# A helical minibinder against a Mycoplasma BspA family leucine-rich repeat surface protein

Target sequence: MKSFKNIIKQKSKKYYLEAKYNSDFTECLEIGYFTNNKGEVQIEQFPETVKKVPSELPKFITSLELAFYKNENSKIEGIQHWSTSNITNMNYMFSGAENFDQDISRWTVKKVTELVDFAPTLSDKNKPHFK

Starting binder: MDIERRIKREEEEVSKEMSRNRLKIRRLRRKRERRLRRGGGGGDDDEVDELEMLIQALFLIMQELRAKLRELLERLDNHRKRRRRRRRRRSR

The predicted pose of the binder on its target:
């Protein structure tokens, strides 16, 4: 038990935080993240119901893969303020989020190299400028 | 169309299982936090240890489910691309 607990804590200590939500999961109070199998610091996926998140994205997160997969909302308050300059992976970020259409055109995406099915319903005017 | 429907059904089943497991993780995290507040922060609390083991086990299961979901979404995207190319060729 003590040995197993220490092994788990060692594996998860760097770049790990548990997400926190309000009671009905419509607001994220604290963004969660973990180190994934590829060595990326990945955002913890939000419940499909989330419509408000903290305006500050932890700078050491590099993957937003699946973050808002099947999100139900047309807009998610807070993401318009995110600094995305360190993000390399946005695969499936809004996949299945069929109502989503929010202006995120100001997102800096210069380091994004993984971009499969990012936001299939997002209007062109609202898209970040991918190179 | 039968292939796309089957992939989509599998994707929805994986998505639902992931949603159930995320909710279970959140509930276990809340239970652990309540226990820590009542216990005064003892570092060797066996109930806290058991809750942490359960949370970690679910997190590892979630890694497997995310890998399966990525595979299904990639297959769906590839199938849709092949269908669009076939329709363009036939309409010419």
């Amino acid at each position: 038990m003590k040995s197993f607990k220490n092994i788990i804590k060692q594996k998860s200590k760097k770049y790990y935080l548990e997400a926190k939500y309000n009671s009905d999961f419509t607001e994220c109070l604290e963004i969660g993240y973990f180190t994934n199998n590829k060595g990326e610091v990945q955002i913890e996926q939000f419940p499909e119901t989330v419509k408000k998140v903290p305006s500050e994205l932890p700078k050491f997160i590099t993957s937003l893969e699946l973050a808002f997969y099947k999100n139900e909302n047309s807009k998610i308050e807070g993401i318009q303020h995110w600094s995305t300059s360190n993000i390399t992976n946005m695969n499936y970020m809004f996949s299945g989020a069929e109502n989503f259409d929010q202006d995120i055109s100001r997102w800096t995406v210069k380091k994004v190299t993984e971009l499969v099915d990012f936001a299939p319903t997002l209007s062109d005017k609202n898209k970040p400028h991918f190179k | 169309m039968d292939i796309e429907r089957r992939i989509k059904r599998e994707e929805e089943e994986v998505s639902k299982e992931m949603s159930r497991n995320r909710l279970k993780i959140r509930r276990l995290r809340r239970k652990r936090e309540r226990r820590l507040r009542r216990g005064g922060g003892g570092g060797d609390d066996d109930e806290v240890d058991e809750l942490e083991m359960l949370i970690q086990a679910l997190f590892l299961i979630m890694q497997e489910l995310r890998a399966k979901l990525r595979e299904l979404l990639e297959r769906l995207d590839n199938h849709r691309k092949r269908r669009r190319r076939r329709r363009r060729r036939r309409s010419r």

The 92-residue binder meets the target with two helices. Helix 1 runs past target Y69, E48, F25 and E18, while helix 2 faces target Y16, F34, L66, Y69 and Y92. All structures and binding outcomes here are predictions, with nothing measured. Each step changes the parent, the best design so far, and is compared with it.

## The two helices and their aromatic partners

Step 1 is S15E/R26Y/Q63Y. In the parent, S15 rests on target Y69, R26 lies against target Y21, F25 and P47, and Q63 hydrogen-bonds to target N37. The variant scores level with the parent and is not kept. Y26 retains the arginine's partners, and Y63 packs along target F34 to N37. E15 reaches target K70 but also nears the like-charged target E48, so gains and costs may cancel.

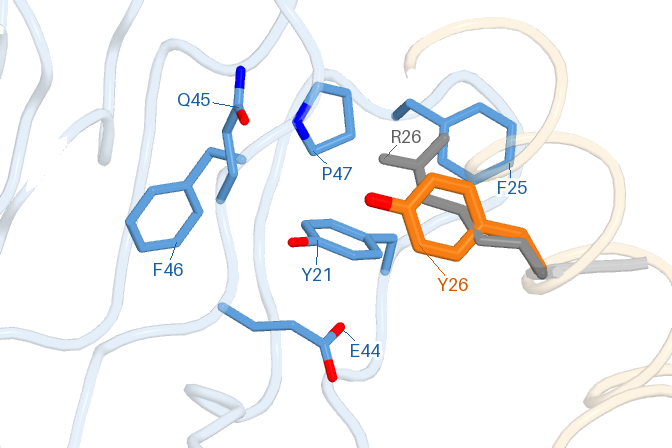
R26Y beside target Y21, F25 and P47, with the old side chain gray, the new one orange and target residues blue. Each close-up shows one of several predicted models, with close polar atoms joined by dashes; some don't hold up in repeat predictions, and the text doesn't count them.

Step 2, D44G/M53L, alters helix 2, where D44 forms a salt bridge with target K2 and M53 grazes target F4. Predicted binding is unchanged, and the parent stays. G44 gives up the bridge and L53 settles against target K5, suggesting that the bridge is dispensable or its loss offset.

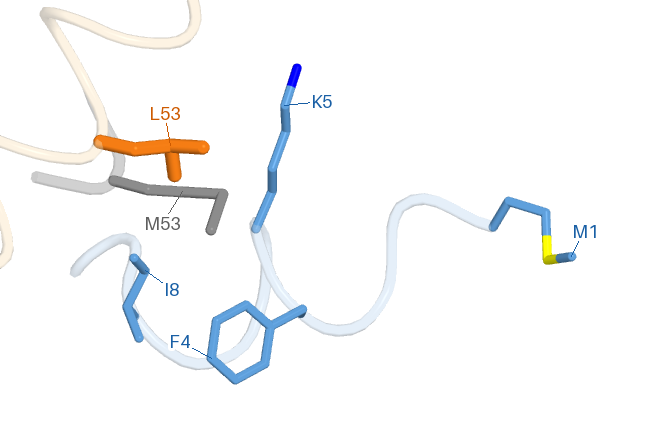
M53L near target F4, K5 and I8.

In step 3, E12Q/S15H/F59W, E12 starts at the edge of target K70, S15 on target Y69, and F59 against target Y16 and F34. This design is predicted to bind worse. Q12 has no stable partner, H15 touches target Y69 and K70, and W59 keeps the phenylalanine's neighbours. The binder shifts, perhaps to accommodate the larger rings.

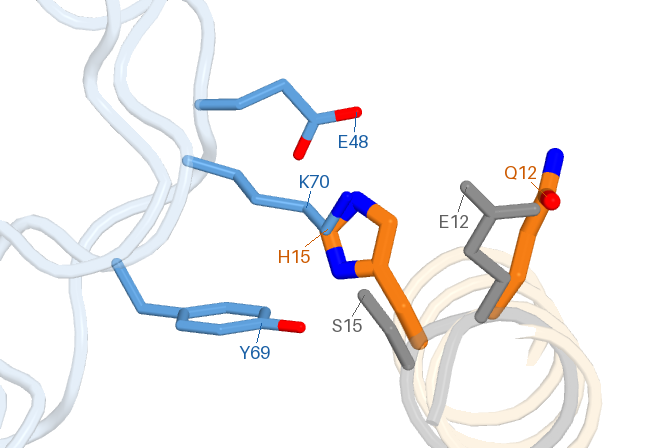
S15H and E12Q near target E48, Y69 and K70.

Step 4 combines M53L/Q63V/L73A. M53 lies just within reach of target F4, Q63 bonds to target N37, and L73 sits against target Y69 and Y92. The result scores below the parent. In a shifted pose, L53 meets target K5 and V63 meets target F34. A73 still touches both tyrosines, but probably covers their rings less well than leucine.

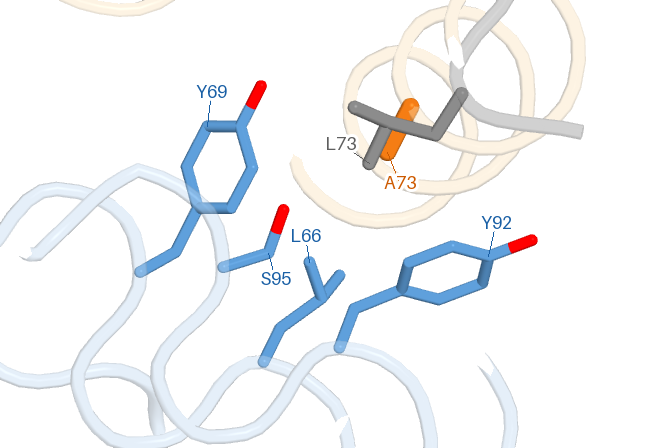
L73A beside target L66, Y69 and Y92.

Step 5 makes R29Y/E52A. R29 forms salt bridges with target E18 and E44 and a hydrogen bond to target Y16, whereas E52 only brushes target K9. A far weaker binder is expected. The pose moves, leaving Y29 on target K20 and A52 unpaired, and binder R32 loses its bridge to target E18. Removing a positive charge from this acidic patch is the likelier cause.

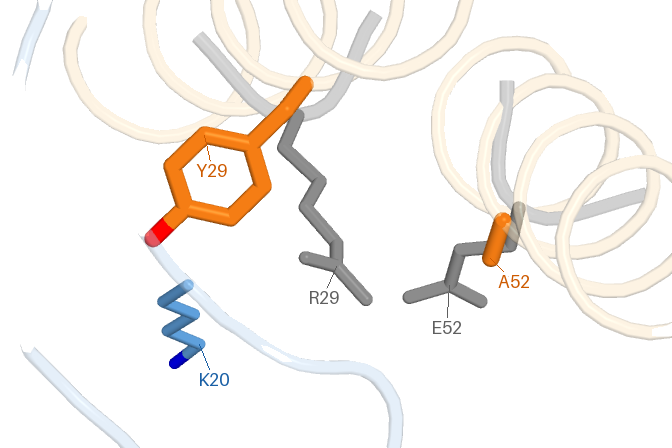
R29Y near target K20, with the old binder overlaid on the new pose.

Step 6, Q63V/L73A, again replaces the partner of target N37 and the leucine on target Y69 and Y92, this time leaving M53 alone. The pair is predicted to impair binding. The binder moves, V63 contacts target F34, and A73 retains only target Y92. M53L is therefore not needed for the decline seen in step 4.

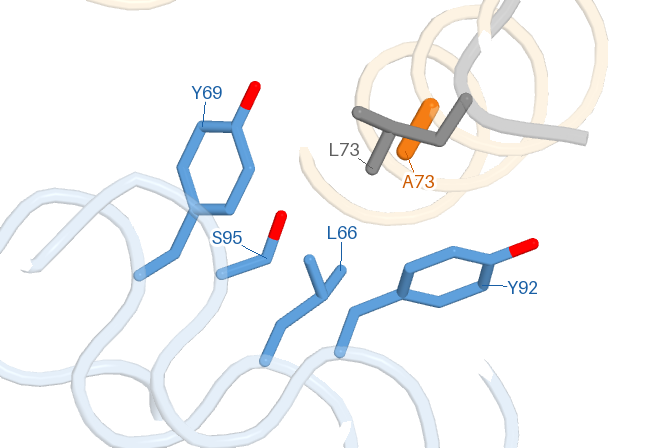
L73A with target L66, Y69, Y92 and S95.

Step 7 is E11Q/R26V/R70Q. E11 hydrogen-bonds to target Y69, R26 covers target Y21, F25 and P47, and R70 pairs with target E65. The model finds no clear difference, so the parent stands. Both glutamines hydrogen-bond to the old partners, and V26 still reaches target Y21 and F25. Charge appears optional at these positions when such contacts survive.

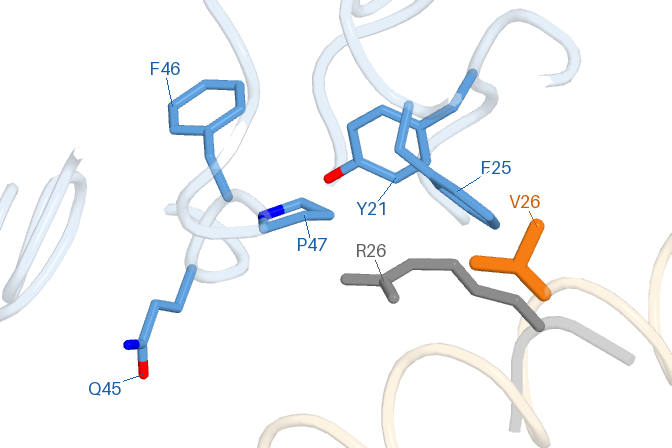
R26V beside target Y21, F25 and P47.

Step 8, F59Y/L69F, enlarges two hydrophobic residues: F59, on target Y16 and F34, and L69, on target L66 and Y69. By the model, the variant is much less likely to bind. Y59 trades target F34 for target E18, while F69 keeps the leucine's partners. The pose shifts and helix 1 loses contacts, suggesting a poor fit for the added hydroxyl, the new ring or both.

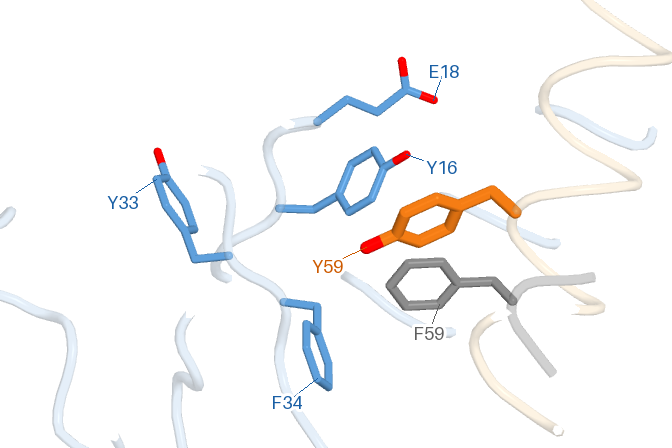
F59Y among target Y16, E18 and F34.

Step 9 applies S15Q/L73A to residues that both rest on target Y69, with L73 also on target Y92. It scores below the parent. The binder is displaced, with Q15 only skimming target Y69 and A73 only skimming target Y92. L73A is common to steps 4, 6 and 9, which implicates the loss of leucine's bulk without isolating it.

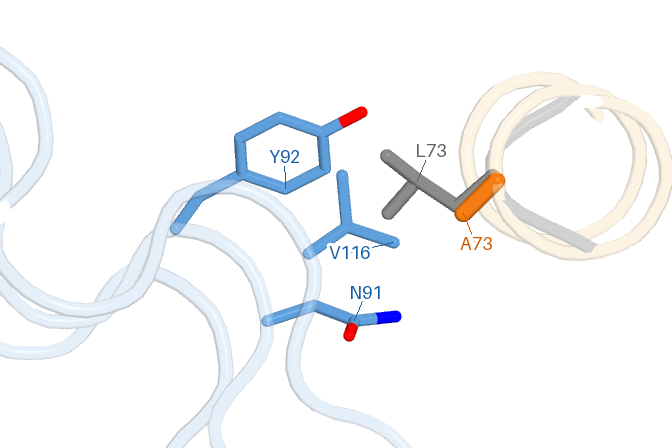
L73A near target N91, Y92 and V116, with the old binder overlaid on the new pose.

## Contacts around target Y92, N37 and E18

Step 10 is L23R/Q63V/E74Q. L23 packs against target F25, Q63 bonds to target N37, and E74 makes marginal contact with target Y92. This combination is predicted to improve binding and becomes the parent. Q74 hydrogen-bonds to target Y92, while R23 has no stable partner and V63 scarcely reaches target N37. The new bond is a plausible source of the gain, though the changes are not separated. Q63V is evidently tolerable with L73 intact.

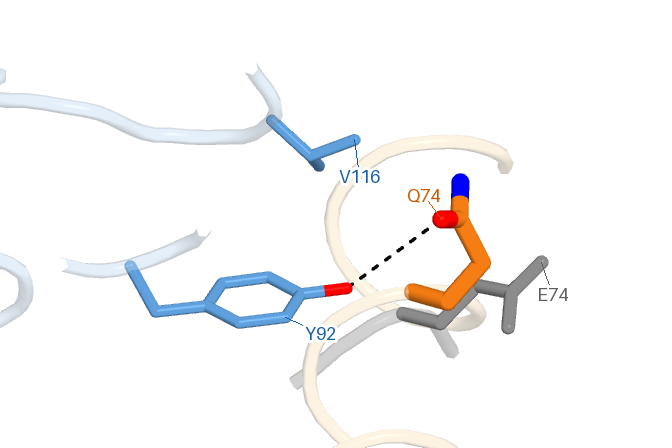
E74Q beside target Y92 and V116.

In step 11, S19N/R32K/V63Y, the parent's R32 forms a salt bridge with target E18, while S19 and V63 only graze target E48 and N37, respectively. The design is predicted to bind far worse. N19 remains peripheral, Y63 engages target F34 and the N37 backbone, and K32 makes no lasting contact. Binder R22 also loses its bridge to target E48. Since Y63 was tolerated in step 1, the lost bridges may matter more, with lysine's shorter reach a possible factor.

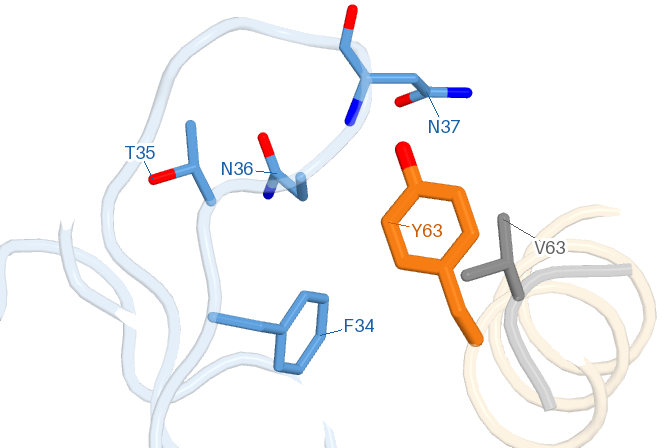
V63Y beside target F34 and N37, with the old binder overlaid on the new pose.

Step 12 makes E12A/R29Y/V63R. E12 now pairs with target K70, R29 engages target Y16, E18 and E44, and V63 sits at the fringe of target N37. The variant scores far below the parent. A12 is unpaired, R63 bonds to target Y16, and Y29 lands on target S23 and F25 as the binder moves. The missing salt bridges may have helped hold helix 1 in register.

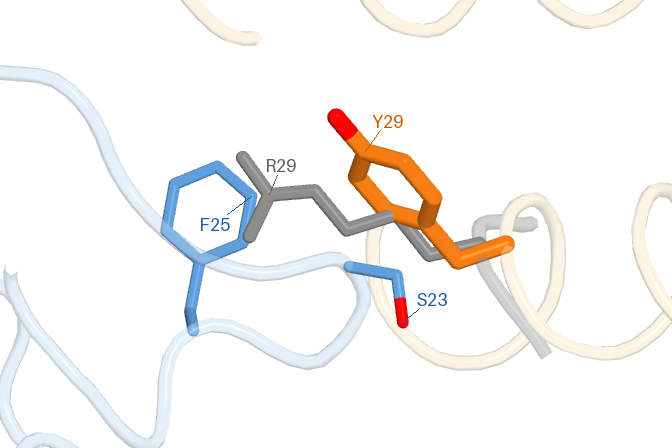
R29Y near target S23 and F25, with the old binder overlaid on the new pose.

## The target surface from Y16 to E48

Step 13, R26Y/R66Q, replaces R26, on target Y21, F25 and P47, and R66, on target F34 and L66. A stronger binder is expected, and it takes over as parent. Y26 lays a ring against the same hydrophobic patch. Q66 keeps target L66 and adds hydrogen bonds to target Q42 and Q45, whose amides suit another amide. R26Y brought no net gain in step 1, so Q66 may contribute more, but neither is tested alone.

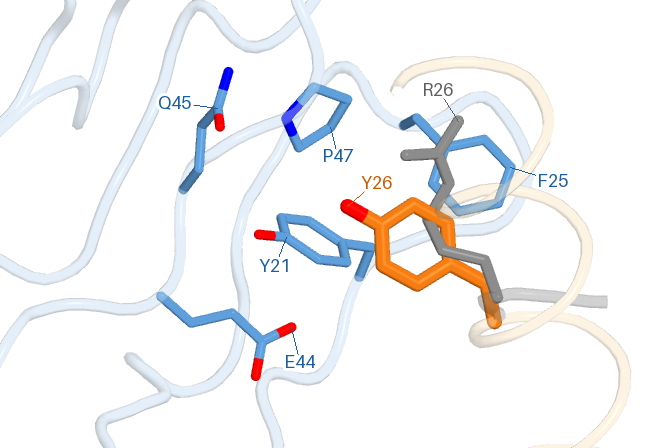
R26Y against target Y21, F25 and P47.

Step 14 is S15D/Y26F/A57P. S15 touches target Y69 and K70, Y26 covers target Y21, F25 and P47, and A57 has no regular target contact. By the model, binding becomes less likely. F26 preserves the packing, and D15 bridges to target K70 but approaches the acidic target E48, which binder R22 releases. P57 remains out of contact, although proline could distort helix 2. Repulsion, distortion or the missing hydroxyl could each contribute.

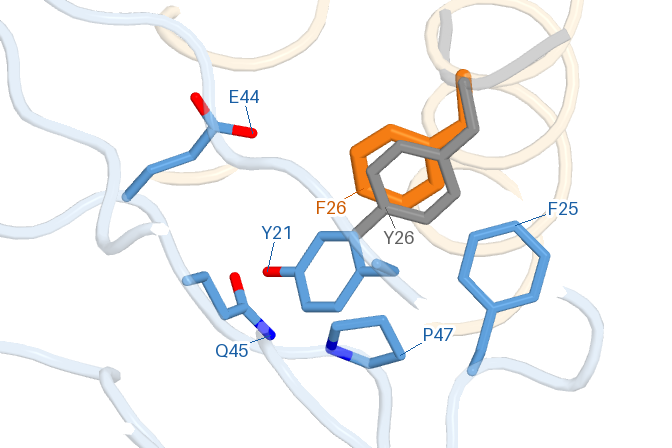
Y26F against target Y21, F25 and P47.

Step 15, R23H/R30F, changes two arginines that pack on target F25 in the current parent, with R30 also bonding to the backbone of target Y21 and N22. The design scores about the same and is set aside. H23 stays on target F25, while F30 loses contact. Those backbone bonds apparently add little.

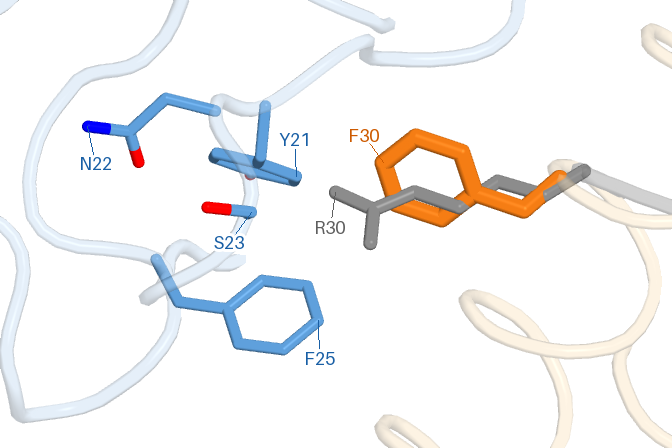
R30F near target Y21, N22 and F25.

Step 16 makes R22A/L60M. R22 rests on target P47 and pairs with target E48, and L60 touches target F4. Predicted binding holds steady, and the parent is retained. Neither new residue keeps a stable contact, so both sites seem dispensable here. This weakens the lost R22 bridge as an explanation for steps 11 and 14.

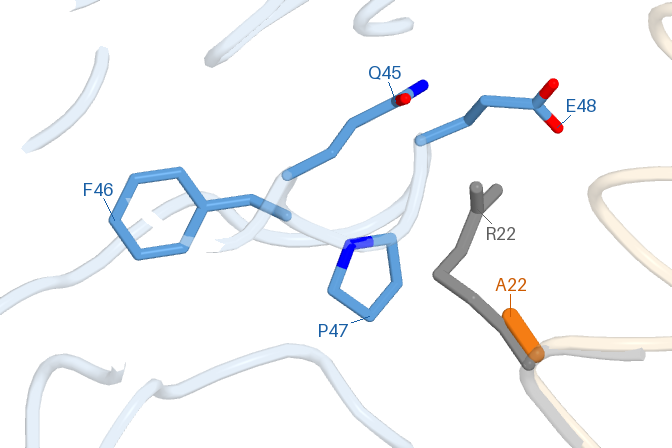
R22A near target P47 and E48.

Step 17 is R29Y/D77A. R29 bridges target E18 and E44, while D77 sits near the like-charged target D117. The changes are predicted to impair binding. A77 removes that repulsion and just reaches target V116, but Y29 merely packs on target E18. As in steps 5 and 12, a neutral ring seems a poor substitute for arginine's charge.

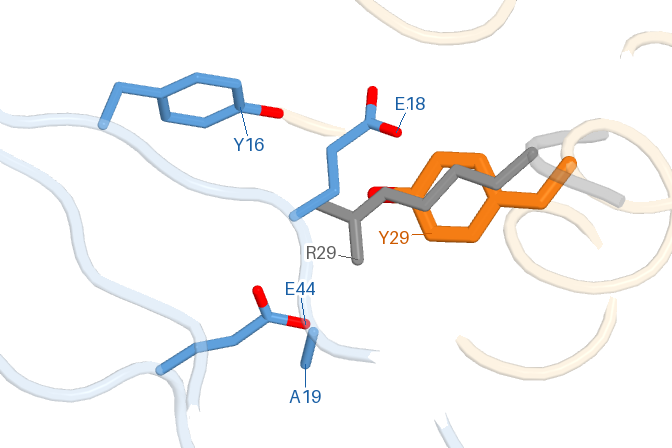
R29Y beside target Y16, E18 and E44.

## What the target favors

The best design comes from step 13 and carries L23R/R26Y/Q63V/R66Q/E74Q. It scores above the starting binder, with a confidently predicted interface.

Final binder: MDIERRIKREEEEVSKEMSRNRRKIYRLRRKRERRLRRGGGGGDDDEVDELEMLIQALFLIMVELQAKLRELLQRLDNHRKRRRRRRRRRSR

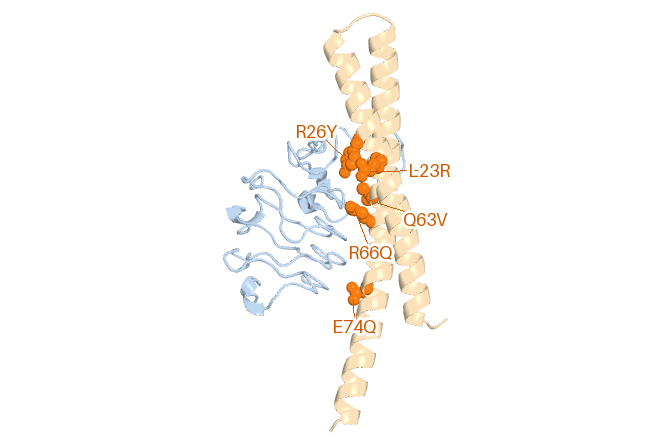
The final complex, with the target pale blue, the binder pale orange and side chains that differ from the start as orange spheres.

On helix 1, the predictions favor arginine at position 29, facing target E18 and E44, probably supported by R32. Position 26 needs a side chain that packs on target Y21 and F25. Tyrosine is in the best design, although arginine and valine also make these contacts. Small serine suits position 15, where no replacement appears in an improved design.

On helix 2, the predictions favor F59 against target F34, L69 against target L66 and Y69, and L73 against target Y69 and Y92. Glutamines accompany the gains, at position 66 beside target Q42 and Q45 and at position 74 beside target Y92. Binder positions 22, 23, 30, 44, 60 and 70 appear more forgiving.

The changes to avoid, by the model, are tyrosine at 29, alanine at 73, larger rings at 59 or 69, and possibly lysine at 32 or proline within helix 2. Each occurs alongside other changes, so these preferences remain inferences, strongest for the recurring R29Y and L73A.